# Reading an antibody interface with a Flavobacterium DUF4406 protein

The target is a DUF4406 domain-containing protein from an unclassified Flavobacterium: MPSKVYIIGSTNDAMSLHTQQRFLKAQKQLELLNLKVFNPLNSFLLYRESKEKAVRCNLHGLLDSNAVYVLKDAMTSGMKDQAELILAMKMNLLIMHEF

The starting binder is an antibody Fv: VH: QVQLVQSGAEVKKPGSSVKVSCKASGGTLKYYYIGWVRQAPGQGLEWVGSVLPTYGLTNYARKFQGRVTITADKSSNIAYMELTSLRFEDTAVYYCARMDDDDDDDPDSPFSLYMAVWGQGTTVTVSS VL: QSALTQPPSASGSPGQSVTISCTGTYNDVGDKYYVSWYQQHAGKVPKLMIFEDSKRPSGVPDRFSGSKSGNTASLTVSGLQAEDEADYYCSSVTDYPGEWVFGGGTKLTVL

Co-folded model of the target and the binder:
Amino acid sequence: MPSKVYIIGSTNDAMSLHTQQRFLKAQKQLELLNLKVFNPLNSFLLYRESKEKAVRCNLHGLLDSNAVYVLKDAMTSGMKDQAELILAMKMNLLIMHEF
Amino acid sequence: QVQLVQSGAEVKKPGSSVKVSCKASGGTLKYYYIGWVRQAPGQGLEWVGSVLPTYGLTNYARKFQGRVTITADKSSNIAYMELTSLRFEDTAVYYCARMDDDDDDDPDSPFSLYMAVWGQGTTVTVSS
Amino acid sequence: QSALTQPPSASGSPGQSVTISCTGTYNDVGDKYYVSWYQQHAGKVPKLMIFEDSKRPSGVPDRFSGSKSGNTASLTVSGLQAEDEADYYCSSVTDYPGEWVFGGGTKLTVL
Repeated sequence: MPSKVYIIGSTNDAMSLHTQQRFLKAQKQLELLNLKVFNPLNSFLLYRESKEKAVRCNLHGLLDSNAVYVLKDAMTSGMKDQAELILAMKMNLLIMHEF
Repeated sequence: QVQLVQSGAEVKKPGSSVKVSCKASGGTLKYYYIGWVRQAPGQGLEWVGSVLPTYGLTNYARKFQGRVTITADKSSNIAYMELTSLRFEDTAVYYCARMDDDDDDDPDSPFSLYMAVWGQGTTVTVSS
Repeated sequence: QSALTQPPSASGSPGQSVTISCTGTYNDVGDKYYVSWYQQHAGKVPKLMIFEDSKRPSGVPDRFSGSKSGNTASLTVSGLQAEDEADYYCSSVTDYPGEWVFGGGTKLTVL
């Protein structure tokens, strides 16, 4: 059973309330299942002055996870989500999808 | 089922500060926007600002920018609003509210947010 | 400087219907921004009556209804009762930068 889950979804507009809500709903659902969650939106908020630091933080979070949770907007949002999903597949992580 | 209980009434002098607390029971604040709304005597509702505890993100109404600080303690389930450099016109009842959104996870749905649960209000009186 | 305009007062007799309007500019009310309505009895806390333009939370009687057309949202109270006498506020919020606005409020009097 996975114990740490990385959320894959669009972070194109981290200051949008809609984007924040989508990641929060996912985090809430996973934490109610007693899973630890890495929410990549936090990294962009923590490292506002450096996108490179935020991306590095997120990659470390993904590498430290044993599952991913893929939001409905992930594959249409950009290359970041596609790259993260490819990496998750290469690492043979459990892949879960938002309903 | 979620209830918000606010700290008690305050009487303050001009130029001082006030910090109002808002504690949730029967539910968590962690995943929800928490708004602060005030109402001066005989006046309407006025948004002061909001916080999203999970991210520590705040939005303040332009009128209060620089004088208000809104925080949340993720572990204690309490949100705070601090207003500094108090003036007589800051005399009001200050409400906290937990915001809900539609449960629809459709990314194409319009953005939805509303103040579903309100605290009982905290009267702040600024007087010399 | 509310961007949402409400009439300051409205009235009706028991059993009648009353409609309260809430008019924004083209950026405050419209296809992208939902309106919510709040009831406040004198000396009491506000209570959510309508969300997402027309939905009622559990426990709100179906004689309260909401609608929106163009830049105007409307709250209709049918079968008016004495306990409906209160102040009513409309509100909306932007997705970015996350700013809330309330209408000026409408005092509903039951004659």

Binder residues always carry a VH or VL label, and unlabelled residues belong to the target. Numbering is sequential along each chain and follows no antibody scheme.

The site is largely helical. CDR-H1 reaches from L17 to E31, while CDR-H2 covers Q20, L24 and the neighbouring N39, L41, N42 and L45. CDR-H3 lies along H18, Q21, R22 and K25, and CDR-L3 meets the stretch from M15 to H18.

Each variant is compared with the baseline, the best design so far. All structures and binding outcomes here are computer predictions, not measurements.

## CDR-H2 and the edges of the site

Q: VH Y55 in CDR-H2 rests against Q20, L41, N42 and L45 and hydrogen-bonds to N39. VL P57 and VL W100 make no lasting target contact. Is the VH Y55F, VL P57A, VL W100F variant affinity-enhancing, affinity-reducing or neutral?

A: Neutral, by prediction, so the baseline stays. Phenylalanine loses the N39 hydrogen bond and the Q20 contact but keeps the other packing, suggesting that the ring does much of the work.

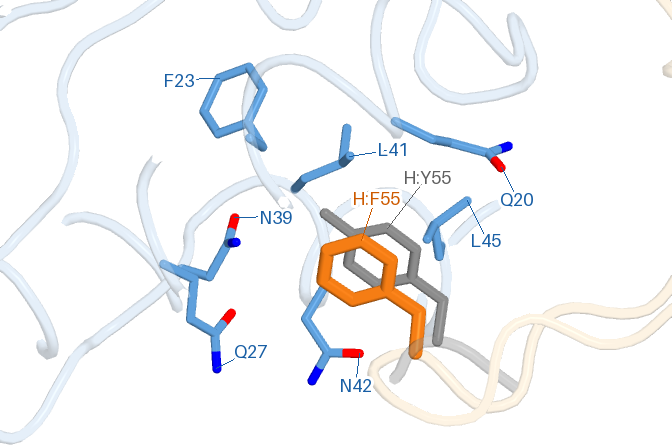
VH Y55F near Q20, N39, L41 and L45, with the old side chain gray, the new one orange and target residues blue. Throughout, dashed lines are the polar contacts of just the one model drawn; only those that persist from model to model count as bonds in the text.

Q: VH K30 in CDR-H1 forms a salt bridge with E31, and VH S109 in CDR-H3 grazes H18. Would VH K30R with VH S109Q bind weaker than the baseline, or stronger?

A: Probably neither; predicted binding is roughly equal, and neither substitution is kept. Arginine preserves the salt bridge and glutamine still only grazes H18, though VH D105 loses its backbone bond to R22. Either positive side chain seems to suit E31.

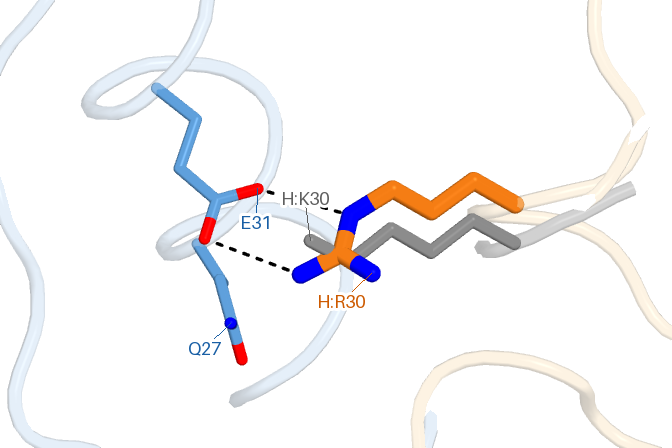
VH K30R beside Q27 and E31.

Q: VH L52 touches L24, and VH Y55 covers the patch around L41. In CDR-L3, VL D95 hydrogen-bonds to S16 and the backbone of L17 and H18. Is it correct that VH L52F, VH Y55D and VL D95I together outperform the baseline?

A: No; the variant is predicted to underperform and is dropped. Phenylalanine still touches L24, aspartate bonds to Q27 and N42, and isoleucine finds no stable partner. The pose shifts, breaking CDR-H1 contacts with K28 and E31. Losing both the ring and the CDR-L3 hydrogen bonds may explain the result.

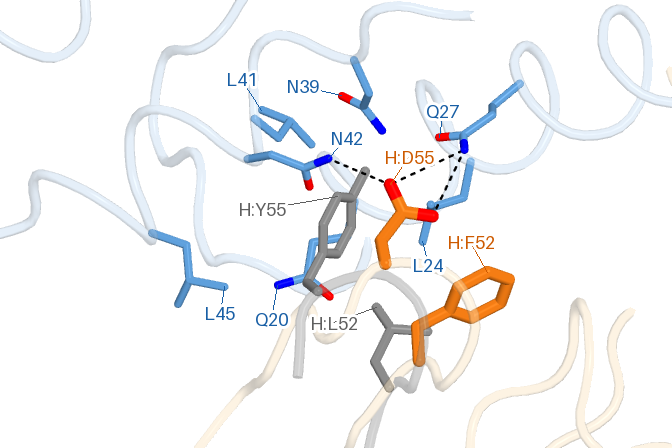
VH Y55D and VH L52F among L24, Q27, N39, L41 and N42.

Q: VH Y55 bonds to N39 within its patch, while VL Y96 in CDR-L3 leans on M15. How does VH Y55F with VL Y96K classify: affinity-enhancing, affinity-reducing or neutral?

A: Affinity-enhancing in the model, and this becomes the baseline. Phenylalanine sits against L24, N39, L41, N42 and L45, and lysine forms a salt bridge with D13. The new charge pair is a plausible reason, since VH Y55F appears earlier in a neutral variant, but the lysine is not tested alone.

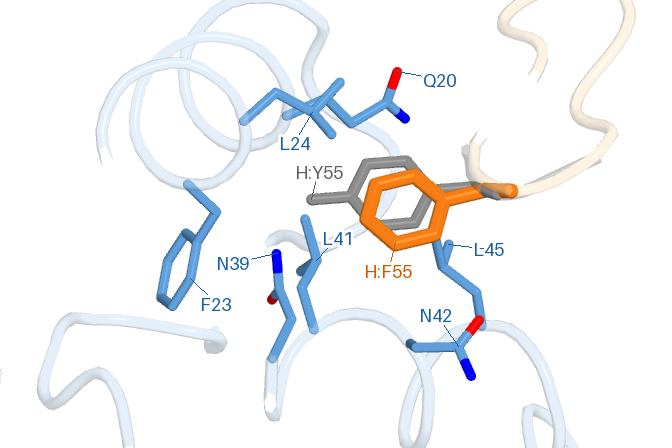
VH Y55F against L24, N39, L41, N42 and L45.

Q: VH F55 now occupies that leucine-rich patch, while VL G30 and VL E99 have no persistent target contact. Would VH F55Y, VL G30D and VL E99L make binding weaker or stronger?

A: Weaker, the prediction says, so the baseline holds. Tyrosine regains Q20 and the N39 hydrogen bond, and the new VL residues stay out of contact. Elsewhere, VH Y31 loses Q27, VH P107 loses K72, and VL D95 loses its backbone-to-backbone bond with L17. Contacts at the substituted positions do not explain the decline.

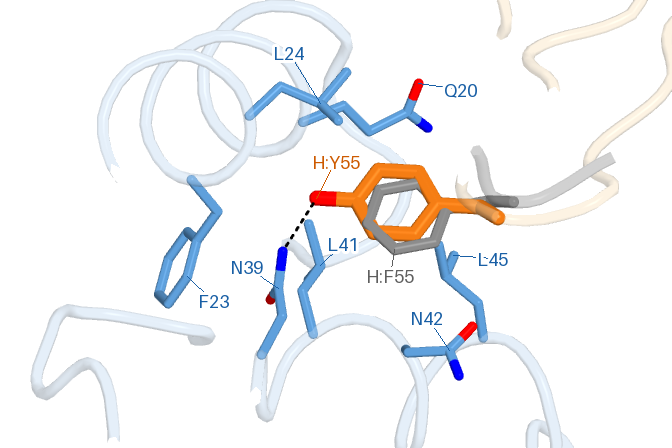
VH F55Y with Q20, L24, N39 and L41.

## The loops around L17 and H18

Q: VH Y33 in CDR-H1 touches L17 and hydrogen-bonds to Q20, while VL G98 in CDR-L3 skims L17. Is it correct that VH Y33F with VL G98F outperforms the baseline?

A: No; its computed binding is weaker, and it is set aside. Both phenylalanines touch L17, but the Q20 bond disappears with the hydroxyl. VL D95 also loses its S16 bond and its backbone pairing with L17. The missing hydroxyl, crowding within CDR-L3, or both could be responsible.

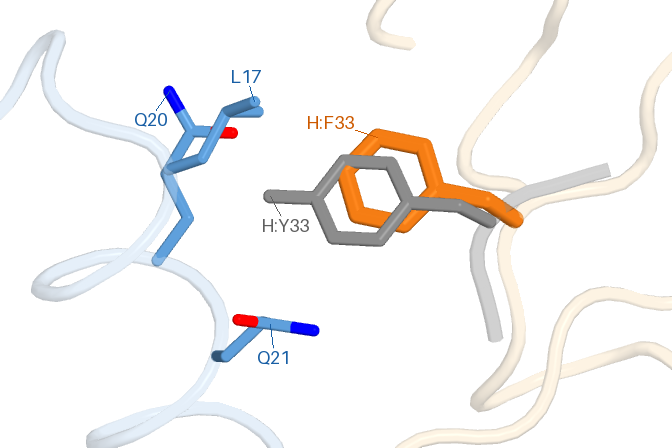
VH Y33F beside L17, Q20 and Q21.

Q: VH F55 spans L24, N39, L41, N42 and L45, and VH F111 in CDR-H3 covers L17 and H18. Is VH F55V with VH F111G affinity-enhancing, affinity-reducing or neutral?

A: Affinity-reducing, as modelled, so neither is kept. Valine reaches only N42 and L45, and glycine hardly meets the target. VH L113 picks up L17 as VH Y33 lets it go. Removing both rings probably leaves too little nonpolar surface buried.

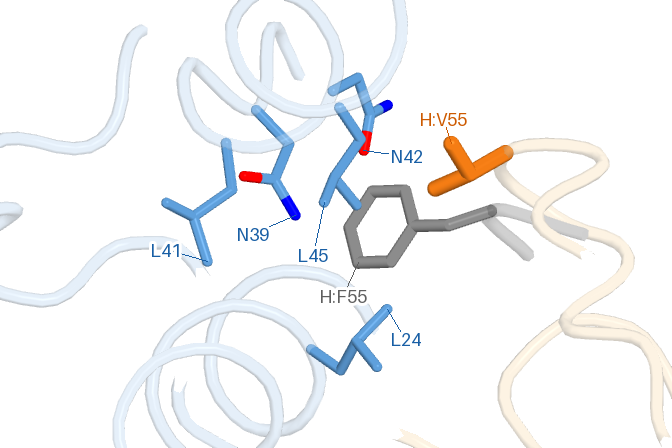
VH F55V facing L24, L41, N42 and L45.

Q: VH D101 in CDR-H3 touches Q21, and VL D95 bonds to the S16 to H18 segment. Would VH D101E with VL D95N bind weaker than the baseline, or stronger?

A: Weaker is the prediction, and the baseline stands. Glutamate keeps the Q21 contact, but asparagine loses its hold on the target. Backbone NH groups at the start of a helix often favor a negative partner, which may be why a neutral amide of similar size is a poor substitute.

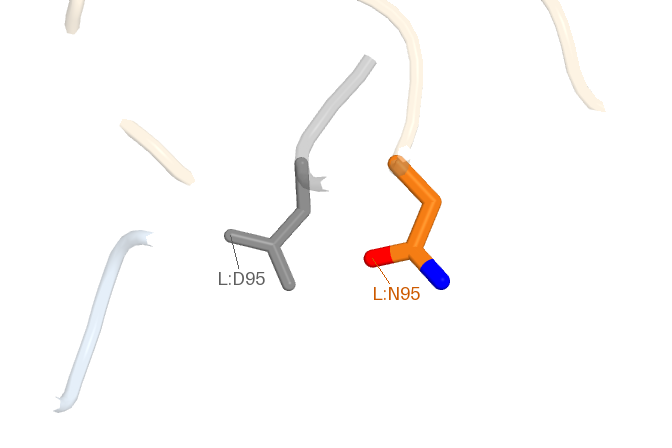
VL D95N, with the old binder laid onto the new pose and no target residue close enough to draw.

Q: VH F111 lies against L17 and H18, whose backbone also bonds to VL D95. Is it correct that VH F111Y with VL D95T outperforms the baseline?

A: No; it is expected to underperform and is not carried forward. Tyrosine retains L17 and H18, whereas threonine makes no lasting contact. The lost aspartate bonds again offer an explanation, though a cost from the tyrosine cannot be excluded.

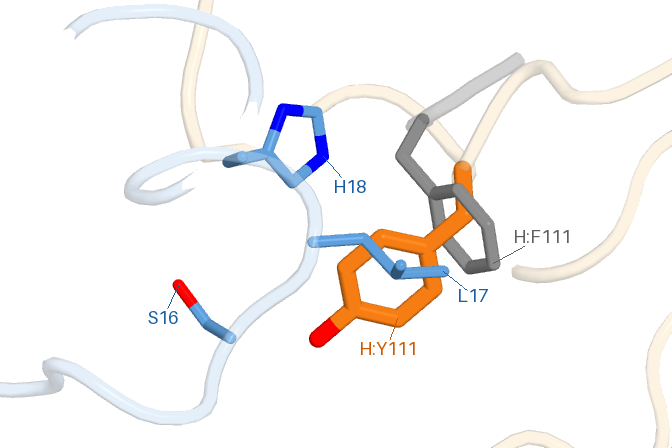
VH F111Y near S16, L17 and H18, with the old binder laid onto the new pose.

## The helix face at Q20 and L24

Q: In CDR-H2, VH L52 touches Q20 and L24, and VH F55 covers the adjoining patch. Does VH L52N with VH F55Y count as affinity-enhancing, affinity-reducing or neutral?

A: Affinity-enhancing, by prediction, and both substitutions enter the baseline. Asparagine only brushes L24, while tyrosine hydrogen-bonds to N39 and the Q20 backbone. VH F55Y also appears in an earlier losing variant, so context seems to matter. Perhaps asparagine leaves the hydroxyl room to reach both partners.

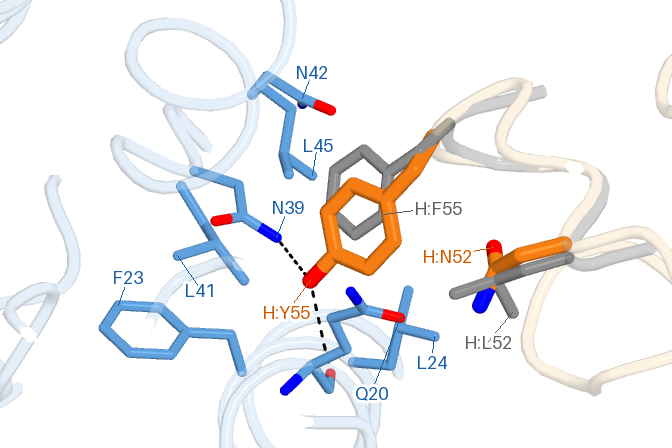
VH F55Y and VH L52N around Q20, L24, N39 and L41.

Q: VH Y33 touches L17 and bonds to Q20, and VH F111 meets L17 and H18. Would VH Y33Q with VH F111W bind weaker or stronger?

A: Much weaker, according to the model, and the variant is discarded. Both new residues keep those contacts and add Q21, but VH Y55 loses its Q20 backbone bond and VH Y31 its packing against E31. The contacts do not fully explain so large a drop. Flexible glutamine may support the interface less well than a ring, or tryptophan may be too bulky.

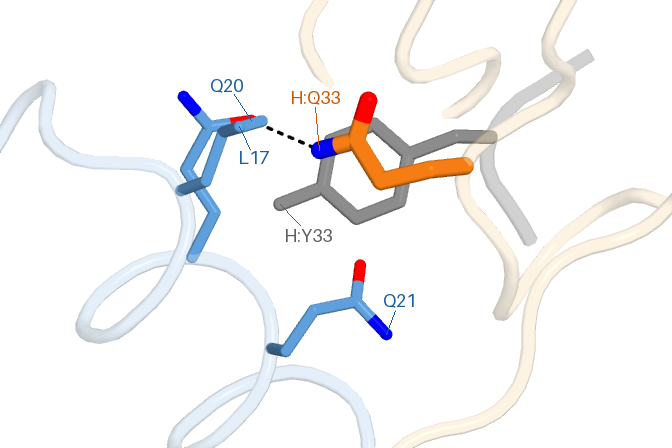
VH Y33Q next to L17, Q20 and Q21.

Q: VH Y32 in CDR-H1 bonds to K28, and VH L57 in CDR-H2 grazes Q20, L45 and R48. VL D95 holds S16 to H18, close to the like-charged D13. Is it correct that VH Y32E, VH L57Y and VL D95L together outperform the baseline?

A: No; predicted binding falls, and the baseline is unchanged. Glutamate loses K28, and leucine merely rests on H18. In a shifted pose, VH Y57 takes up the patch around N39 and L41 while VH Y55 bonds to E31. The new packing apparently cannot offset the lost hydrogen bonds.

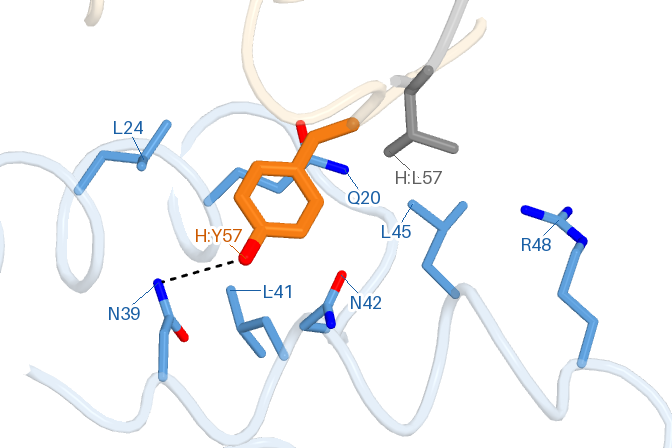
VH L57Y among Q20, N39, L41, N42 and L45.

## The CDR3 loops and CDR-H2

Q: VL K96 pairs with D13 and touches M15 and S16, while VL G98 skims L17. Is VL K96R with VL G98A affinity-enhancing, affinity-reducing or neutral?

A: Neutral, as computed, so neither is adopted. Arginine keeps the D13 salt bridge, and alanine touches L17. VL D95 and VL W100 also gain packing against L17, but the former loses its backbone pairing there. These changes may cancel out.

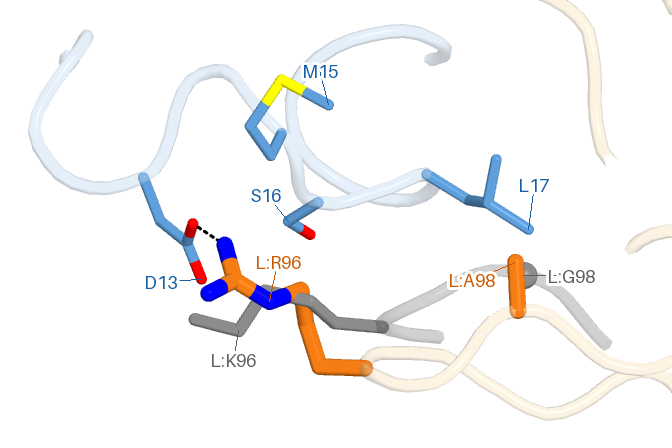
VL K96R and VL G98A beside D13, M15, S16 and L17.

Q: VH L57 lightly meets Q20, L45 and R48, and VH F111 covers L17 and H18. In CDR-H3, VH D105 bonds to R22 through its backbone and pairs with K25, but sits near the negative E98. Would VH L57I, VH D105T and VH F111L make binding weaker or stronger?

A: Stronger, the model predicts, making this the baseline. Isoleucine settles against L45, and leucine touches L17, H18 and Q21. Threonine keeps the R22 bond, contacts E98, and hydrogen-bonds to K72 and the F99 backbone, while VH D102 takes over the K25 salt bridge. Less charge repulsion and better packing could both contribute, and their shares cannot be separated.

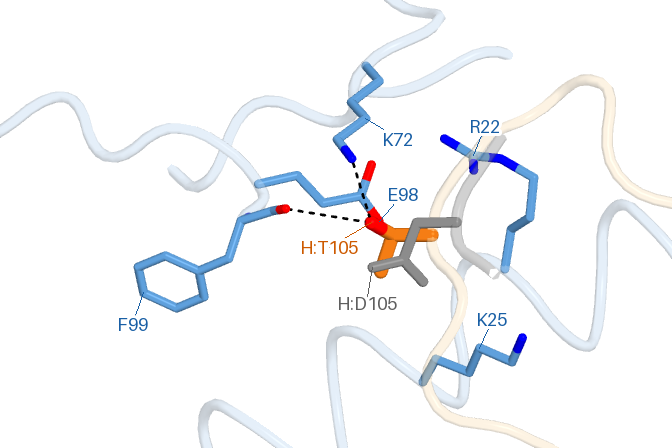
VH D105T among R22, K25, K72, E98 and F99.

Q: In CDR-H2, VH T54 touches L24, and VH Y55 fills its patch while bonding to Q20 and N39. VL T94 in CDR-L3 grazes L17. Is it correct that VH T54I, VH Y55V and VL T94S together outperform the baseline?

A: No; the variant is predicted to underperform by a wide margin and is dropped. Isoleucine adds Q27 and serine still grazes L17, but valine loses both hydrogen bonds and the packing against Q20 and L24. As before, valine looks too short to replace the ring.

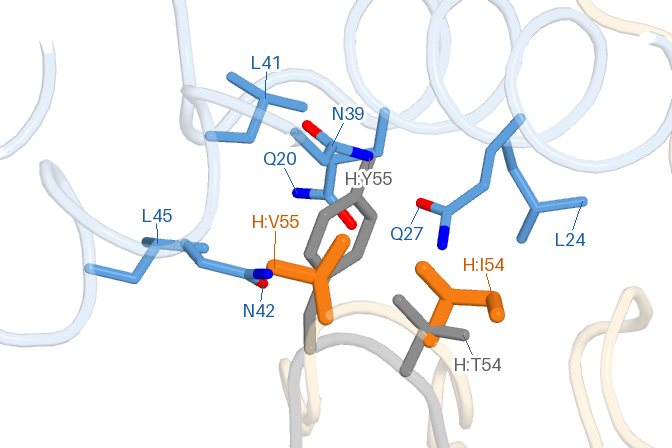
VH Y55V and VH T54I near Q20, L24, Q27, N39 and L41.

## The whole interface

The best design carries VH L52N, VH L57I, VH D105T, VH F111L and VL Y96K: VH: QVQLVQSGAEVKKPGSSVKVSCKASGGTLKYYYIGWVRQAPGQGLEWVGSVNPTYGITNYARKFQGRVTITADKSSNIAYMELTSLRFEDTAVYYCARMDDDDDTDPDSPLSLYMAVWGQGTTVTVSS VL: QSALTQPPSASGSPGQSVTISCTGTYNDVGDKYYVSWYQQHAGKVPKLMIFEDSKRPSGVPDRFSGSKSGNTASLTVSGLQAEDEADYYCSSVTDKPGEWVFGGGTKLTVL

It is predicted to bind far better than the starting design, and its interface is modelled with confidence.

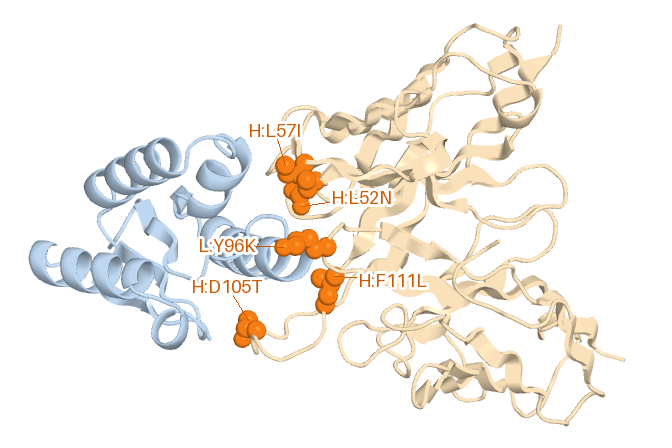
The final complex, with the target pale blue, the binder pale orange and side chains that differ from the start as orange spheres.

Because substitutions come in groups, the preferences at each position are inferences. The predictions favor an aromatic ring at VH 55 over L24, L41 and L45, particularly tyrosine alongside VH N52. They also favor aspartate at VL 95 for the S16 to H18 segment, and tyrosine at VH 33 for L17 and Q20. Leucine or phenylalanine suits VH 111.

Around the rim, the predictions favor complementary charges: lysine or arginine at VL 96 for D13 and at VH 30 for E31, and an acidic CDR-H3 residue for K25. Next to E98, VH 105 appears well served by neutral, polar threonine.

The changes to avoid, on these predictions, are shrinking VH 55 to valine or aspartate, replacing VL D95 even with asparagine, giving up the ring or hydroxyl of VH Y33, and taking VH 111 to the size extremes of glycine or tryptophan.